Designing a minibinder for a Nocardioides Asp23 family protein

A lone tryptophan sits in a helix near the start of this target, an Asp23 family protein from Nocardioides, or possibly one domain of it. The structures described here are computed, and so is every effect on binding; none was measured.

Target sequence: MALEPESEPLARALEIARRPDPAWPEIREAALRRIRSLVPPGEPVTVVTAAGSPDRDVAGSRTAVSTRVLAAALRRVLTVSPTHAPRAVDLVVEAGRLERVDLELVVAYGVAVEDLAPRVHVDVRAELVRLLGAGAVAPGAVTLTVVDVVPGDPTVT

Starting minibinder, 87 residues: GLSREEARRTLEEVREAAVEAVRLARDPEGSDERIRELLRELEEKASLLERDRPGLIEEEPDGEVPNIAPFARALLGVASDAVERRR

In silico complex, binder last:
Amino acid sequence: MALEPESEPLARALEIARRPDPAWPEIREAALRRIRSLVPPGEPVTVVTAAGSPDRDVAGSRTAVSTRVLAAALRRVLTVSPTHAPRAVDLVVEAGRLERVDLELVVAYGVAVEDLAPRVHVDVRAELVRLLGAGAVAPGAVTLTVVDVVPGDPTVT
Amino acid sequence: GLSREEARRTLEEVREAAVEAVRLARDPEGSDERIRELLRELEEKASLLERDRPGLIEEEPDGEVPNIAPFARALLGVASDAVERRR
Repeated sequence: MALEPESEPLARALEIARRPDPAWPEIREAALRRIRSLVPPGEPVTVVTAAGSPDRDVAGSRTAVSTRVLAAALRRVLTVSPTHAPRAVDLVVEAGRLERVDLELVVAYGVAVEDLAPRVHVDVRAELVRLLGAGAVAPGAVTLTVVDVVPGDPTVT
Repeated sequence: GLSREEARRTLEEVREAAVEAVRLARDPEGSDERIRELLRELEEKASLLERDRPGLIEEEPDGEVPNIAPFARALLGVASDAVERRR
């Protein structure tokens, strides 16, 4: 008695039983259209390996992150402290690669910008690496500009 | 907050609830009470993902990669639209 032939029909049956509902592709696509219709269109940015090659999943497909998702993630990173807040997050993409990240901050009065800027730079780069891979972010790609200083908590203005 | 694995399980629950809500909404005999329970569940879980894992990415072979929190919110929207069409 060969277990593998008899195991294969069982394995195939278990795989079929775990397949999503037949309506799922329609519902999934409707959800994706809703995301696209509720926000400005973003551009896809390819996730890469540390060597800079496109990162592929187990099926051989590329992974990408839209600039809308990247900008939202960076705004979250930039809003973790009452010392500063983002005014603008601008992403420049060419050929599916992130070329520049231009960030504008509002900073609380009395904050030492020379101490803040390196920390913000590290945090922003770390988030980009987490989302896109280590090879996706060139050393000089992130530009941070302080564009205003306010007397109170800039996250409330 | 949620681990990565817990967030993926939560997204699977959102998917299942959205599919069921749409199915019931399209069924003339679908229970209004059950549909409302499913929509409440969707709202709770989408909010949980938005709070705890807003940046988690769902890998897709088609090149479009949704953040799972906005995706869960969008699934609630699809289910809600199907429910409104019952009237």

The starting design cannot be placed reliably on the target. Each trial mutates the template, the best binder so far, beginning with this one.

1. What does Arg15Lys/Glu64Asp/Leu75Phe do to the starting design? The variant is predicted to bind more weakly, so the template stays. The mutations fall in helix 1, strand 2 and helix 3, but neither design has a dependable placement, leaving no contacts to explain the difference.

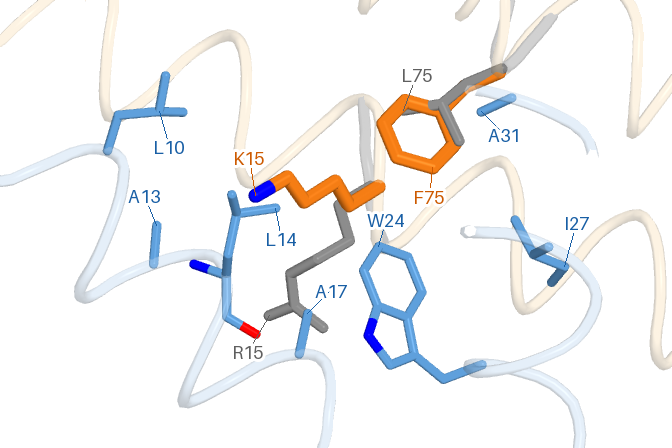
Leu75Phe and Arg15Lys near the target's Trp24, Ile27 and Ala31, with old side chains gray, new ones orange and target residues blue. Dashes in these pictures mark polar contacts in a single prediction; a bond that most other predictions lack is treated as absent in the text.

2. What if Arg15Lys comes with a loop mutation, Arg53Gln? This pair is predicted to bind more tightly and becomes the template. The binder now settles on the target, with Lys15 against the target's Trp24, while Gln53 makes no lasting contact. Lys15 was also present in trial 1, so it does not ensure a gain.

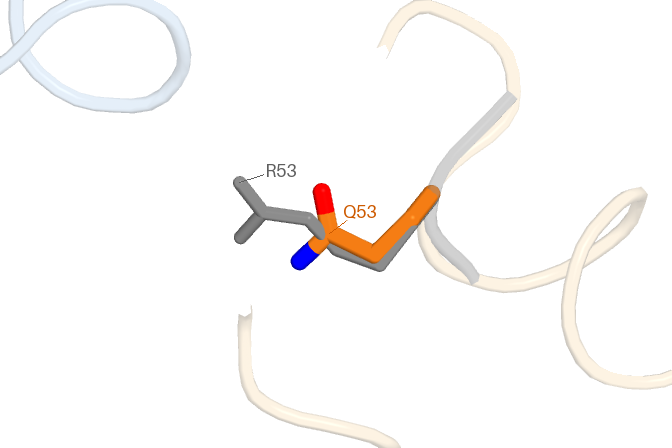
Arg53Gln, with no target residue near enough to draw.

3. How does strand 1 respond to Ile57Leu/Glu58Leu/Glu59Ile? The design is predicted to bind far more tightly, and all three are kept. The binder shifts, and these previously unengaged positions meet the target: Leu57 lies against its Pro44, Ala64 and Ser66, Leu58 against Ser61, and Ile59 against Arg62 and Ala64. Backbone hydrogen bonds join Leu57 to the target's Ala64 and Ile59 to its Arg62, suggesting paired strands sheltered by nonpolar side chains. Binder Arg8 also gains a salt bridge to target Asp57 and hydrogen bonds to the target backbone.

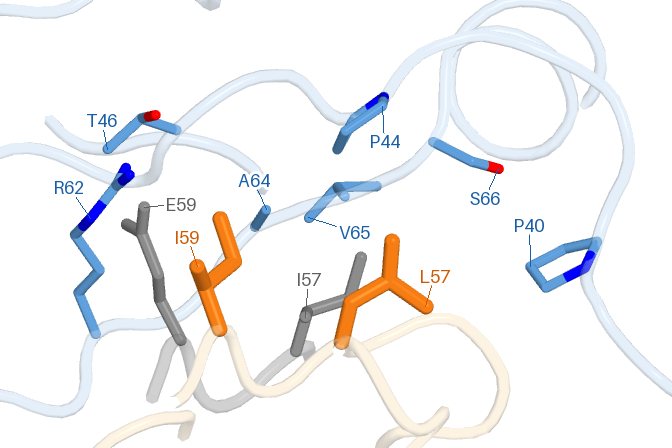
Ile57Leu and Glu59Ile beside the target's Pro44, Arg62, Ala64 and Ser66.

4. What follows from Leu57Tyr/Phe71Gly? The variant is predicted to bind far more weakly and is dropped. No reliable placement remains. Phe71, in helix 3, had covered the target's Trp24, Ala31, Leu32 and Ile35, a nonpolar patch that glycine cannot fill. Tyrosine may also crowd the paired strands, and either mutation could be responsible.

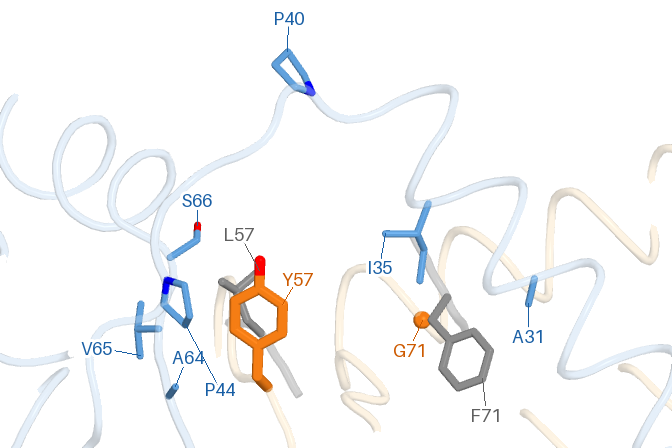
Leu57Tyr and Phe71Gly with the target's Ala31, Ile35, Pro44 and Ala64.

5. What happens with Arg4Phe/Arg8Asn in helix 1? Predicted binding is much weaker, and the template stands. Phe4 touches the target's Val47, Leu131 and Leu132 but loses arginine's hydrogen bonds to the backbone of Arg130 and Leu131. Short, neutral Asn8 only grazes target Thr63, giving up salt bridges to target Asp55 and Asp57. The added nonpolar contact apparently cannot replace these polar links.

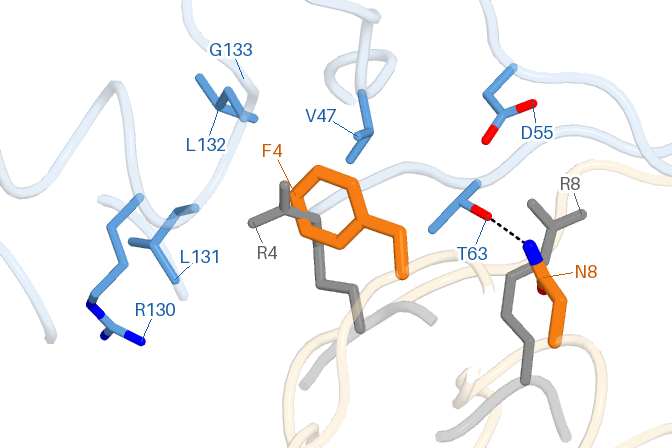
Arg4Phe and Arg8Asn near the target's Val47, Asp55, Thr63 and Leu131.

6. How does Arg4Leu/Leu58Asp/Asp81Glu fare? It is predicted to bind far more weakly and is discarded. Its position on the target becomes uncertain. Leu4 has no side-chain hydrogen bond donor, Asp58 puts a charge where leucine met target Ser61, and Glu81 lengthens a helix 3 side chain that paired with target Arg34. Their effects cannot be separated.

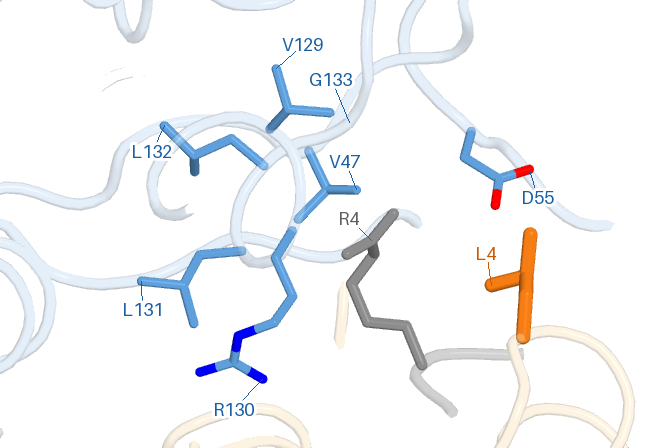
Arg4Leu near the target's Val47, Arg130 and Leu131.

7. And Arg4Met/Lys15Trp/Leu75Phe? Much weaker binding is predicted, so the template is unchanged. The model finds no dependable arrangement. Methionine cannot supply Arg4's hydrogen bonds, and two bulky rings replace side chains that already touched the target's Trp24, possibly overfilling that space.

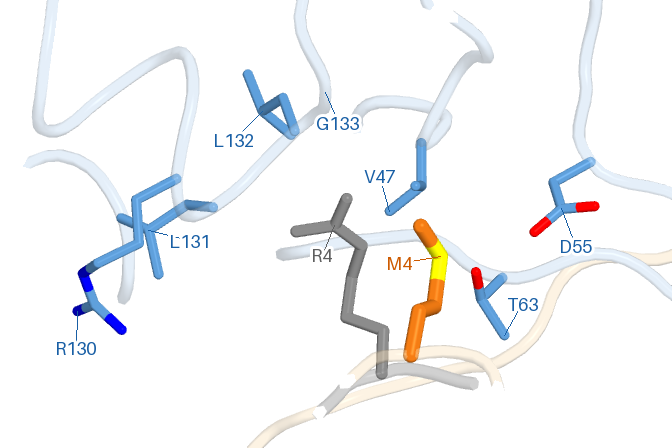
Arg4Met near the target's Val47, Thr63 and Leu131.

8. What comes of Arg4His/Thr10Ile/Lys15Arg/Pro66Tyr? This design is predicted to bind more tightly and takes over as the template. His4 retains contact with target Val47 and a hydrogen bond to the backbone of Leu131. Arg15 still meets target Trp24, and Ile10 stays clear of the interface. In strand 2, Tyr66 reaches the target's Ile35 as well as Leu32. That wider nonpolar coverage may outweigh the loss of some salt bridges, though no mutation is tested alone.

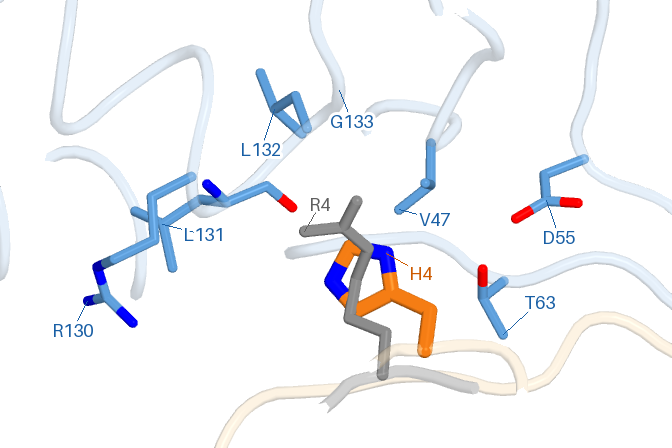
Arg4His beside the target's Val47, Arg130 and Leu131.

9. What is the effect of Leu58Tyr/Ile68His? The pair is predicted to bind more weakly and is left behind. Tyr58 adds hydrogen bonds to the target's Asp57 and Ser61, while His68 in helix 3 only brushes target Thr63, as isoleucine did. The contacts do not explain the decline.

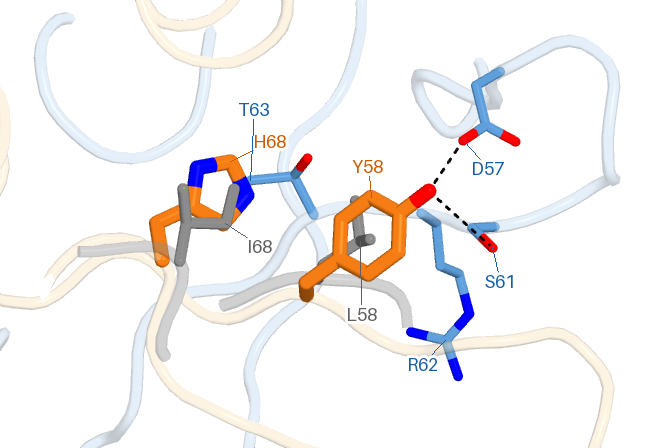
Leu58Tyr and Ile68His near the target's Asp57, Ser61 and Thr63.

10. Where does Leu58Val/Glu64Gln lead? To weaker predicted binding, so neither is adopted. The shorter Val58 makes only glancing contact with the target's Ser61 and Arg62. Gln64 still touches target Leu32 but, lacking a charge, loses the salt bridge to target Arg36. Both losses plausibly contribute.

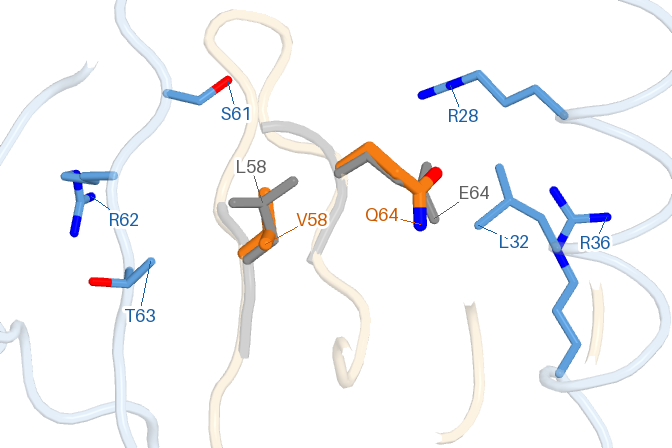
Glu64Gln and Leu58Val with the target's Leu32, Arg36 and Ser61.

11. How about Arg36Glu/Gly55Glu, in helix 2 and a loop? The result is predicted to bind more tightly and becomes the template. Binder position 36 has no persistent target contact before or after. Glu55 rests against target Val69, which glycine only skimmed, and binder Ile59 now reaches target Pro44. A better seated strand 1 may be the reason, but the change in charge could also matter.

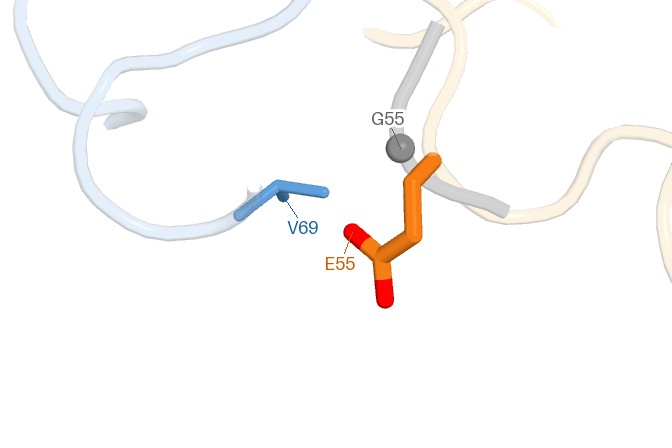
Gly55Glu beside the target's Val69.

12. What does Arg15His/Arg26Gln/Ile59Val change? Predicted binding is about the same, and the template is retained. In helix 1, His15 still meets target Trp24, while Gln26 loses the salt bridge to target Glu26. Val59 keeps its backbone bond to target Arg62 but lets go of Pro44 and Ala64. Gains by binder His4 and Phe71 may offset these losses.

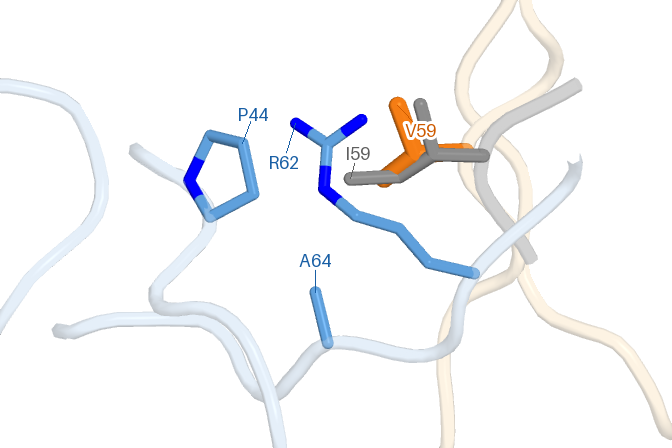
Ile59Val with the target's Pro44, Arg62 and Ala64.

13. What results from Glu60Gln/Asp62Asn/Glu64Asp/Pro70Ala? The variant is predicted to bind more weakly and is set aside. Neutralizing binder positions 60 and 62, in strand 1 and the following loop, removes their salt bridges to target Arg28. Asp64 picks up that arginine but leaves target Leu32, and Ala70 loosens helix 3's contact with target Leu38. Lost charge pairing and looser packing are both plausible causes.

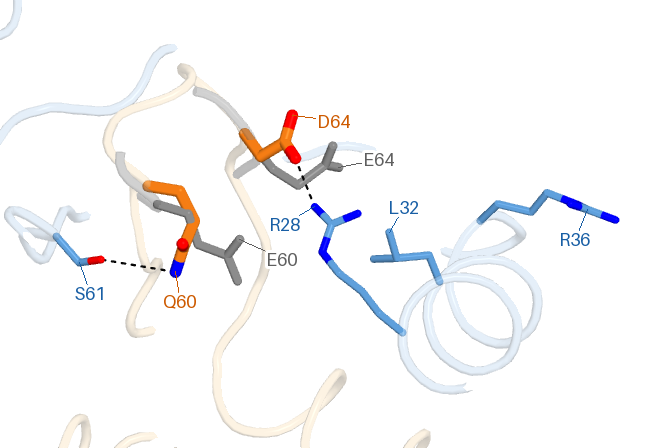
Glu64Asp and Glu60Gln near the target's Arg28, Leu32 and Ser61.

14. What does Glu5Arg/Gln53Val do? It leaves predicted binding essentially unchanged and is not carried forward. Arg5, in helix 1, forms a new salt bridge with target Asp55, while position 53 stays out of contact. Binder Arg8 already pairs with that aspartate, so another partner may add little.

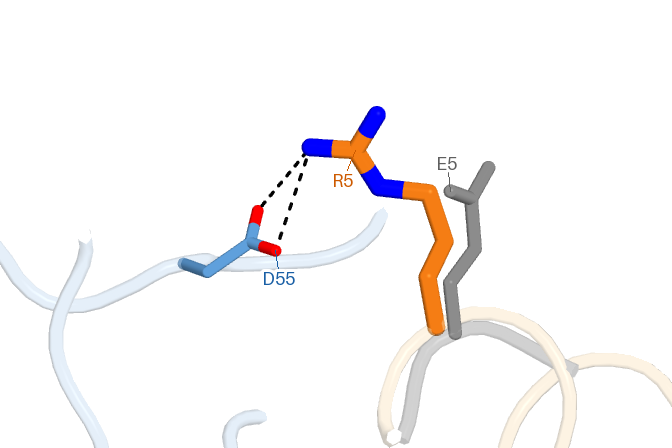
Glu5Arg beside the target's Asp55.

15. How does the binder take Leu56Phe/Asp62Leu/Ala74Gly/Val78Phe? It is predicted to bind far more weakly, so the template holds. In the loop before strand 1, Phe56 extends from target Thr63 to Val65 and Leu131, but neighboring binder Leu57 loses contacts. Leu62 gives up the salt bridge to target Arg28. In helix 3, Gly74 scarcely reaches the target's Ala31 and Arg34, and Phe78 leaves both while gaining Glu26. The close fit between the helices is probably disturbed.

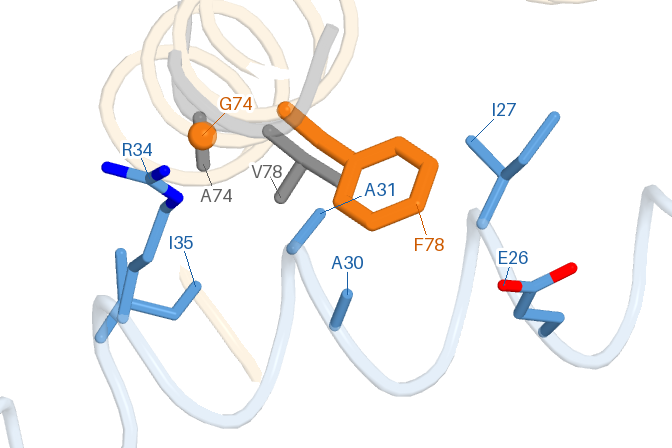
Val78Phe and Ala74Gly with the target's Glu26, Ile27, Ala31 and Arg34.

16. What about Val22Ala/Leu56Gln/Ile59Trp? Far weaker binding is predicted, and these mutations are dropped. Ala22, in helix 1, retains little of valine's contact with target Ile27. Gln56 adds a hydrogen bond to target Thr63, and Trp59 keeps its backbone pairing but trades target Ala64 for Gly96. Binder Arg8 also loses contacts with the target's Asp55 and Asp57, suggesting that the disturbance spreads.

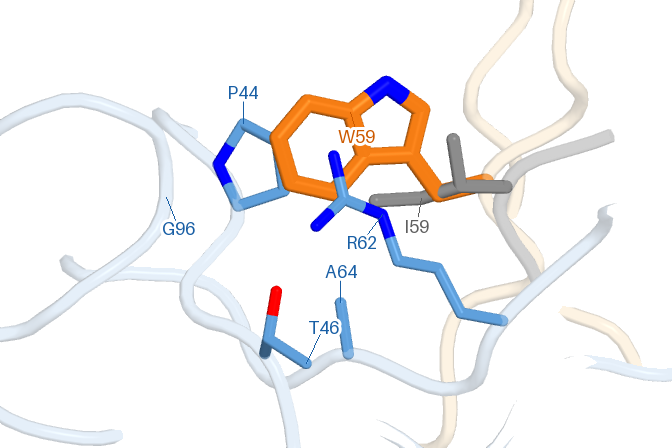
Ile59Trp among the target's Pro44, Arg62, Ala64 and Gly96.

The best design comes from trial 11 and carries Arg4His/Thr10Ile/Arg36Glu/Arg53Gln/Gly55Glu/Ile57Leu/Glu58Leu/Glu59Ile/Pro66Tyr, with position 15 back to arginine. It has a confidently modelled interface and is predicted to bind far more tightly than the starting design.

Final sequence: GLSHEEARRILEEVREAAVEAVRLARDPEGSDERIEELLRELEEKASLLERDQPELLLIEPDGEVYNIAPFARALLGVASDAVERRR

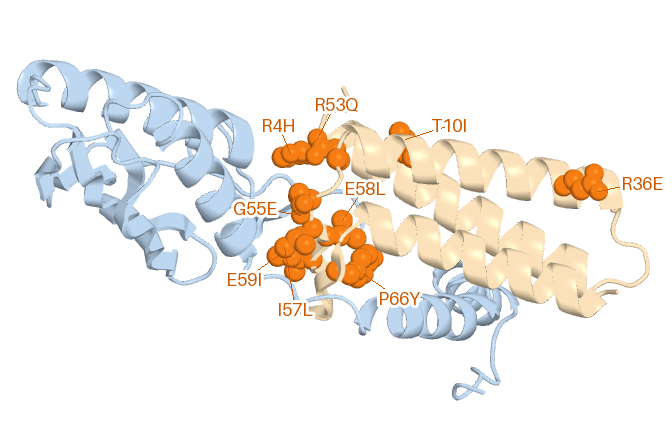
The final complex, with the target pale blue, the binder pale orange and side chains that differ from the start as orange spheres.

The predictions favor a binder that pairs a strand with the target's Arg62 to Ala64, using medium-sized aliphatic side chains at binder positions 57 to 59. They also favor covering the target's helical face, from Trp24 to Leu38, with aromatic Tyr66 and Phe71 and the more compact Val22, Pro70, Ala74, Leu75 and Val78. Around these surfaces, the preferred designs offer Arg8 to target Asp55, Glu60 and Asp62 to target Arg28, and Asp81 to target Arg34, with histidine or arginine at binder position 4.

Because mutations came in groups, the warnings are tentative: avoid nonpolar residues at binder position 4, large rings at 57 to 59, 75 or 78, glycine at 71 or 74, and removal of the charges facing the target's Arg28 and Asp55. An extra hydrogen bond or salt bridge does not by itself ensure tighter predicted binding.